Interviewer: The target is a DNA polymerase beta-like region from Bacillota: MPQGPNIVTPIVQAFLSALAAQGIQVERAMLFGSWARGEAKEGSDIDLLVVSPDFSGMPAWRRWEVLGKAAAQVMEPVEALAYSPEELDLCLEREGNFVRHVLTREQTIDYVGKSSEEEARAD

The starting nanobody, numbered sequentially along its chain, is: EVQLQASGGGFVQPGGSLRLSCAASGYTGGIKSMGWFRQAPGKEREFVSAISTKIEGLTYYADSVKGRFTISRDNSKNTVYLQMNSLRAEDTATYYCAPSRRFYLSSNESDYDYWGQGTQVTVSS

Designer: Every structure and binding outcome here comes from computation, and nothing has been measured.

Interviewer: With I55S in the binder's CDR2 loop, would it be expected to hold the target more firmly?

Designer: No, far less firmly. Ile55 rests against the target's helical residues Leu92, Arg100 and Thr104, whereas the serine variant has no reliable docking position. Small, polar serine probably cannot cover that surface. The starting design remains the incumbent, our best so far.

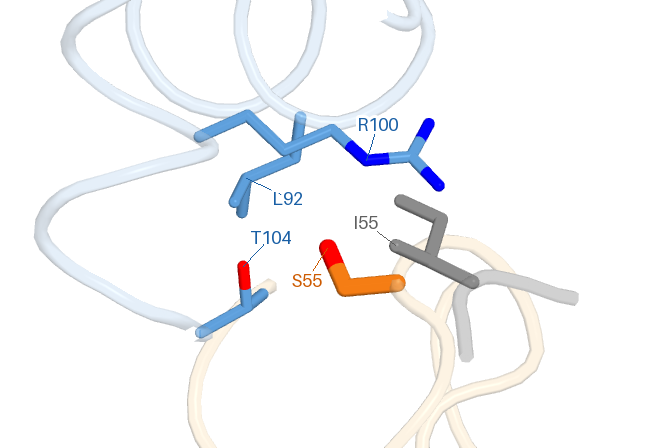
I55S beside target Leu92, Arg100 and Thr104, with the old side chain gray, the new one orange and target residues blue. Throughout, dashed lines are the polar contacts of just the one model drawn; some don't hold up in repeat predictions, and the text doesn't count them.

Interviewer: Is R102I, in CDR3, likely to strengthen binding?

Designer: No, it probably weakens it greatly. Arg102 forms a salt bridge with the target's Glu86 and lies against Asp89. Isoleucine offers these acidic residues no countercharge, which may be why no dependable complex emerges.

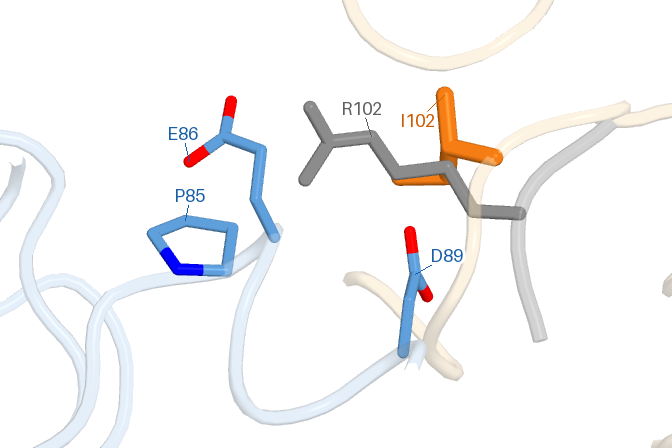
R102I overlaid on the earlier pose, near target Glu86 and Asp89.

Interviewer: Does F103H, next along the loop, improve predicted binding, or is it a liability?

Designer: Neither, it's about neutral, so the incumbent stays. Like phenylalanine, histidine touches the target's Leu92 and Glu93 and makes a backbone hydrogen bond to Asp89. The position apparently tolerates a more polar ring.

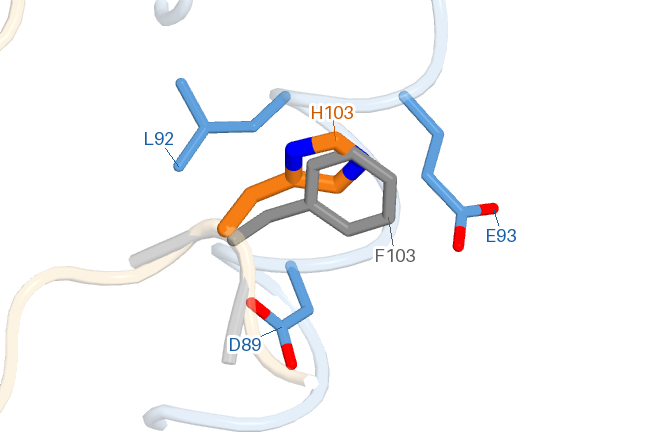
F103H with target Asp89, Leu92 and Glu93.

Interviewer: Would I55E+L58F+R102N give a firmer modelled grip?

Designer: No, a far weaker one, with no trustworthy placement. It puts a charge at hydrophobic position 55, removes Arg102's positive charge, and enlarges CDR2's Leu58, which touches the target's Leu92 and Leu103. The replacements come together, so none can be blamed individually.

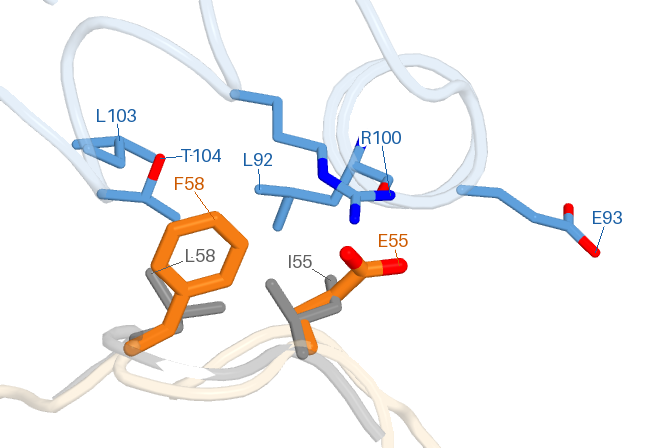
I55E and L58F overlaid on the earlier pose, near target Leu92, Arg100, Leu103 and Thr104.

Interviewer: Is Y104I, in CDR3, likely to tighten binding?

Designer: No, it probably loosens it greatly, and the docking becomes uncertain. Tyr104 lies between the target's strand residues Glu27, Arg28 and Val51 and its helical Pro85 and Leu88. It also hydrogen-bonds to Glu27 and makes a backbone hydrogen bond to Asp89. Isoleucine may be too short to span that space.

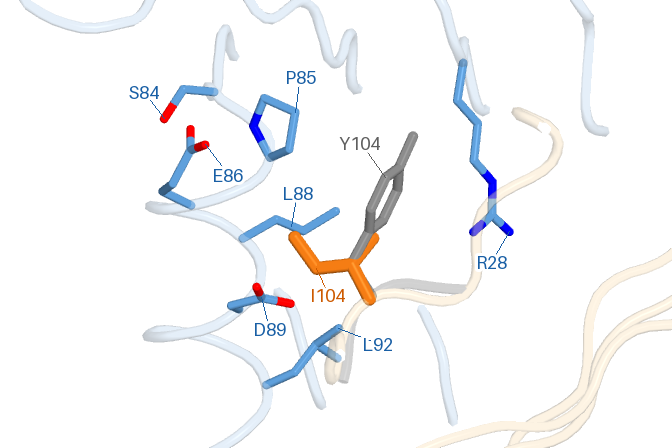
Y104I overlaid on the earlier pose, near target Arg28, Pro85, Leu88 and Asp89.

Interviewer: Is R102Y a predicted improvement or a liability?

Designer: A large liability, leaving no convincing complex. Tyrosine can donate a hydrogen bond, but it cannot reproduce arginine's salt bridge to the target's Glu86. That suggests size and polarity are poor substitutes for charge here.

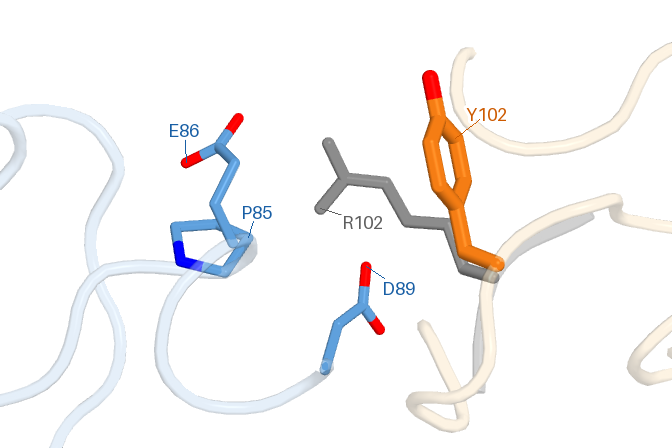
R102Y overlaid on the earlier pose, near target Glu86 and Asp89.

Interviewer: With Y104L, would the binder be expected to hold on more firmly?

Designer: No, far less firmly, and its placement is unresolved. Leucine branches differently from isoleucine but fares similarly. Both lack tyrosine's broad face for the target's Arg28, Val51 and Leu88, so being hydrophobic seems insufficient.

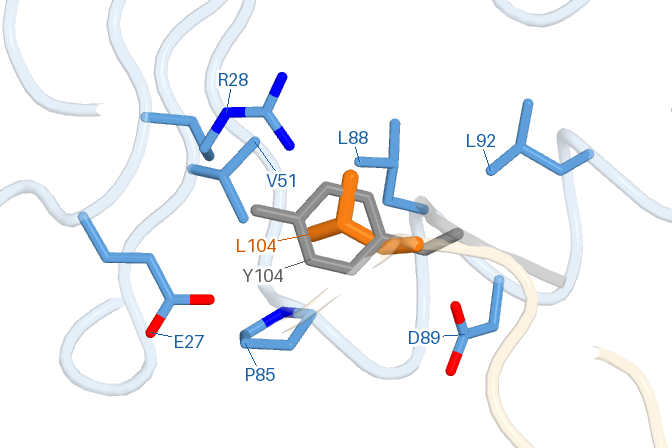
Y104L with target Glu27, Arg28, Val51 and Leu88.

Interviewer: Is Y104W likely to strengthen binding?

Designer: Yes, likely, and it becomes the incumbent. Tryptophan gives up the target's Glu27 but keeps Arg28, Val51, Pro85, Leu88 and the backbone bond to Asp89. It also reaches Met30, Leu92 and Leu103. Wider coverage of this mostly nonpolar pocket appears to outweigh the lost hydrogen bond.

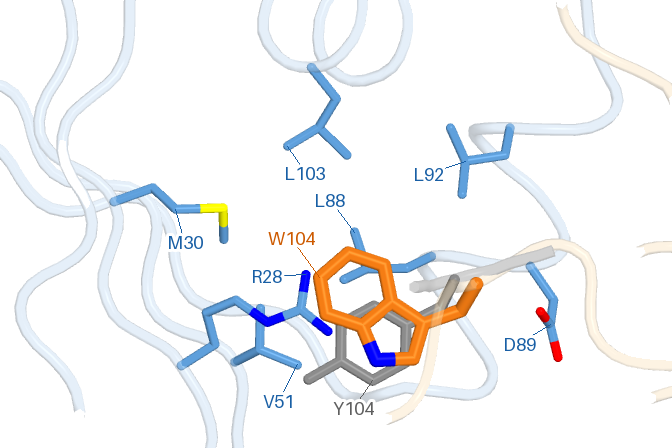
Y104W with target Arg28, Met30, Val51, Leu88, Leu92 and Leu103.

Interviewer: Does I55D+W104Y+N108T help or hurt predicted binding?

Designer: It hurts greatly, and no credible arrangement emerges. Aspartate brings charge to the contact with the target's Leu92, tyrosine undoes the tryptophan gain, and threonine replaces CDR3's Asn108, which hydrogen-bonds to the target's Glu27. The starting design docks with tyrosine, so that reversal alone is unlikely to explain everything.

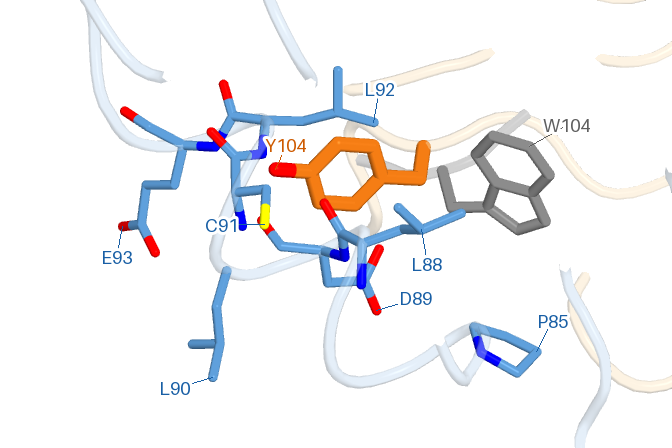
W104Y overlaid on the earlier pose, near target Pro85, Leu88, Asp89 and Leu92.

Interviewer: Would L58I give a firmer hold in the model?

Designer: No, a far weaker one, without a reliable binding position. The incumbent's Leu58 meets the target's Leu92, Leu103 and Thr104. Isoleucine is the same size but branches nearer the backbone, which might disturb the fit or the loop. The contacts don't settle the cause.

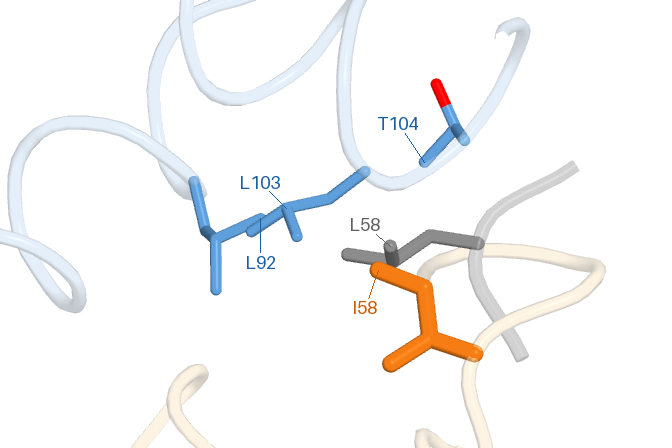
L58I with target Leu92, Leu103 and Thr104.

Interviewer: Is R102W likely to make binding stronger?

Designer: No, probably much weaker, with the complex poorly defined. In the incumbent, Arg102 forms salt bridges with both Glu86 and Asp89 of the target. Tryptophan, like isoleucine and tyrosine, presumably leaves that acidic patch without a charged partner.

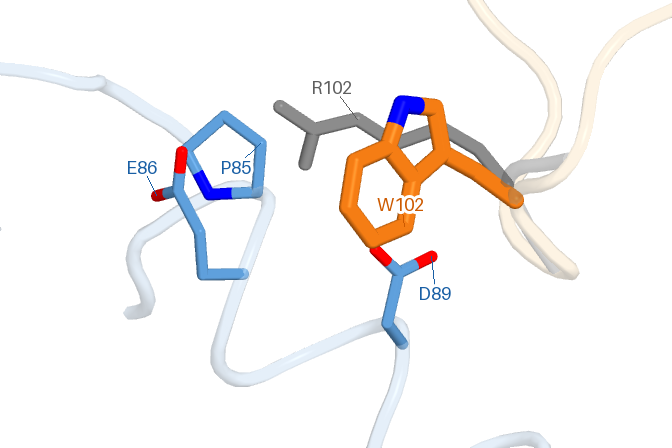
R102W overlaid on the earlier pose, near target Glu86 and Asp89.

Interviewer: Is I55L+R102H+N108H an asset or a liability for predicted binding?

Designer: A large liability, with no dependable docking. Leucine reshapes the contact with the target's Leu92 and Arg100. Mostly uncharged histidine replaces both the arginine facing Glu86 and Asp89 and the asparagine bonded to Glu27. Losing the charge fits the earlier pattern, but the effects cannot be separated.

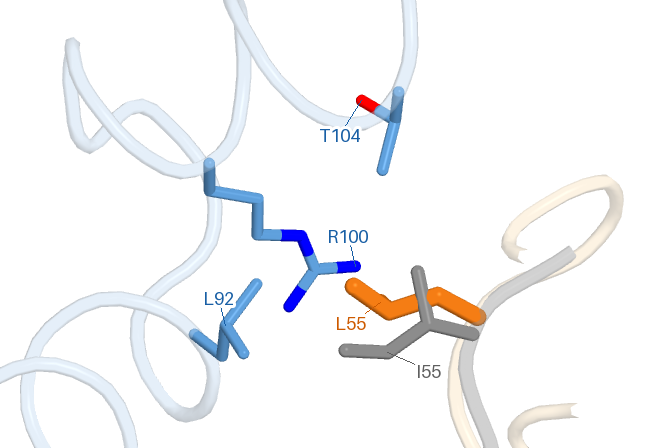
I55L overlaid on the earlier pose, near target Leu92, Arg100 and Thr104.

Interviewer: With L105Y in CDR3, would you expect a firmer grip?

Designer: No, a far weaker one, and the placement turns uncertain. Leu105 makes a backbone hydrogen bond to the target's Arg28, which tyrosine could in principle keep. The contacts therefore don't explain the drop, though a bulkier ring might unsettle the loop.

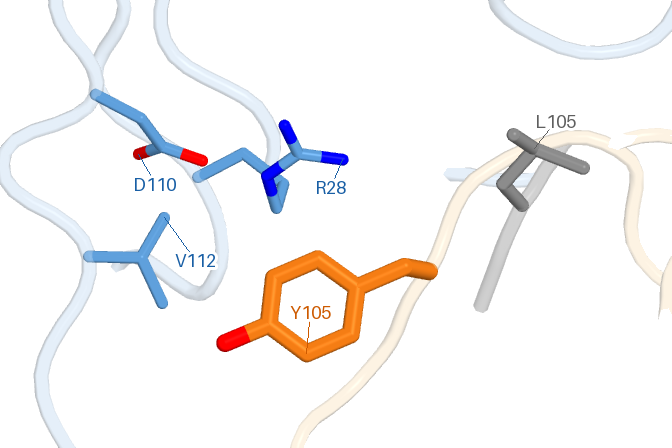
L105Y with target Arg28, Asp110 and Val112.

Interviewer: Is L58Y likely to strengthen binding?

Designer: Yes, probably by a large margin, and it becomes the incumbent. Tyr58 keeps the target's Leu92 and Thr104 but loses Leu103, while the binder's Trp104 loses Pro85. Those changes don't account for the gain. A flat ring may simply suit this helical surface better than leucine or isoleucine.

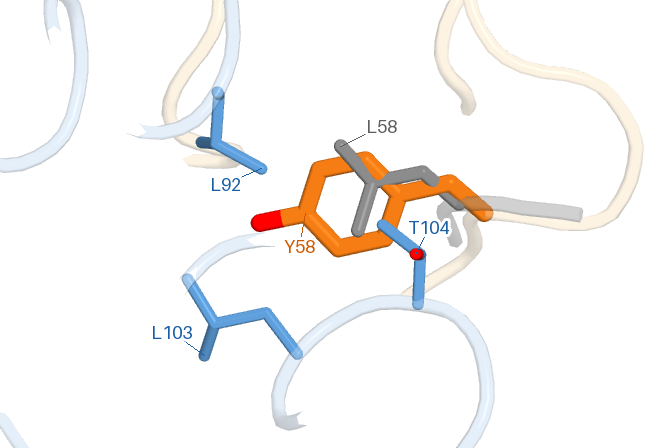
L58Y with target Leu92, Leu103 and Thr104.

Interviewer: Does R102K+F103I+S106R, all in CDR3, improve modelled binding, or is it a liability?

Designer: It improves it, and all three replacements enter the incumbent. Lys102 loses arginine's salt bridges and only grazes the target's Asp89. Ile103 keeps the backbone bond to Asp89 and the contact with Leu92, and now leans on Asp89 instead of Glu93. Where Ser106 just brushed Glu27 and Arg28, Arg106 lies against Pro85 and forms a salt bridge with Asp89.

Elsewhere, the binder's Lys32 in CDR1 pairs with the target's Glu93, and Trp104 regains Pro85. Arg106 may be taking over Arg102's role at the acidic helix, but no replacement can be credited alone.

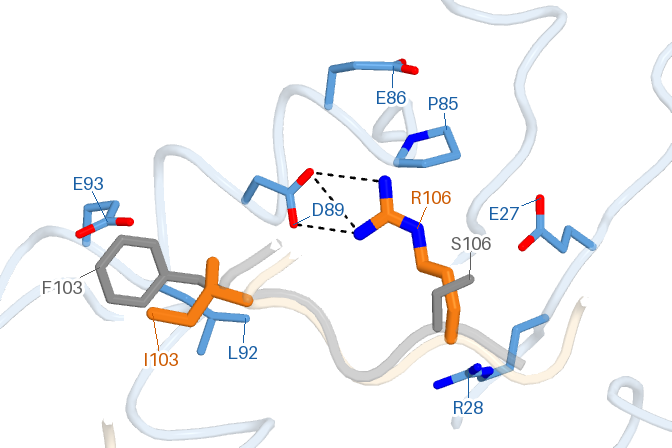
F103I and S106R with target Pro85, Asp89, Leu92 and Glu93.

Interviewer: Would W104F be expected to hold the target more firmly?

Designer: No, less firmly, so Trp104 stays. Phenylalanine keeps the pocket contacts and adds packing against the target's Asp89 and Leu103, while the binder's Lys102 settles against Asp89. However, Arg106 switches its salt bridge from Asp89 to Glu27, and Asn108 loses its hydrogen bond to Glu27. The smaller ring may seat the loop less favorably despite touching more residues.

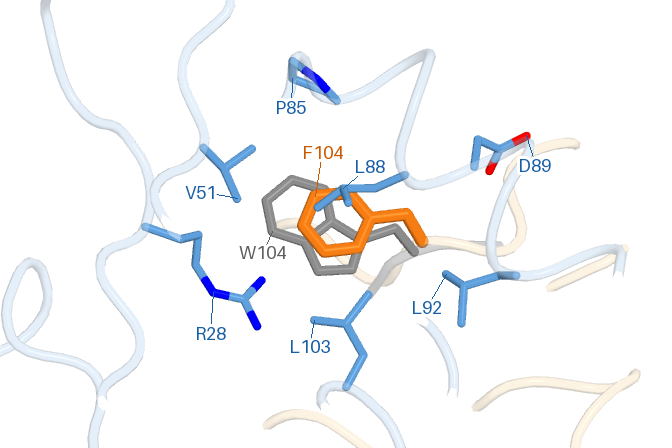
W104F with target Arg28, Val51, Pro85, Leu88, Asp89, Leu92 and Leu103.

Interviewer: Which design comes out best overall?

Designer: The one carrying L58Y+R102K+F103I+Y104W+S106R, which has a confidently modelled interface and is predicted to bind far better than the start: EVQLQASGGGFVQPGGSLRLSCAASGYTGGIKSMGWFRQAPGKEREFVSAISTKIEGYTYYADSVKGRFTISRDNSKNTVYLQMNSLRAEDTATYYCAPSRKIWLRSNESDYDYWGQGTQVTVSS

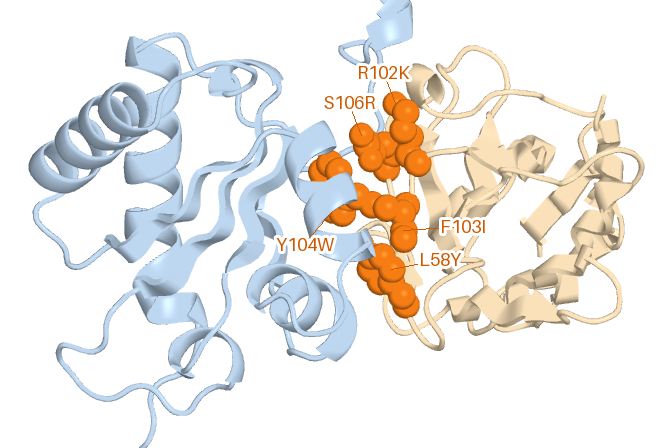
The whole final complex, with the target pale blue, the binder pale orange and side chains that differ from the start as orange spheres.

Interviewer: What does this target want from a binder?

Designer: The predictions favor a large aromatic at binder position 104, with tryptophan the best tried, among the target's Arg28, Val51, Pro85, Leu88 and Leu92. In CDR2 they favor Ile55 and Tyr58 over the target's Leu92 and Thr104. The acidic helix appears to want positive charge, supplied by Arg102 or by Arg106 accompanied by Lys102, with Lys32 meeting the target's Glu93.

Binder position 103 seems more tolerant, keeping its backbone bond to the target's Asp89 as phenylalanine, histidine or isoleucine. On the strand side, Leu105 and framework Tyr60 hydrogen-bond to the target's Arg28, Tyr60 also to Asp110, and Asn108 to Glu27.

The predictions argue against serine at 55, isoleucine at 58, isoleucine or leucine at 104, tyrosine at 105, and removing the positive charge at 102 with nothing to replace it.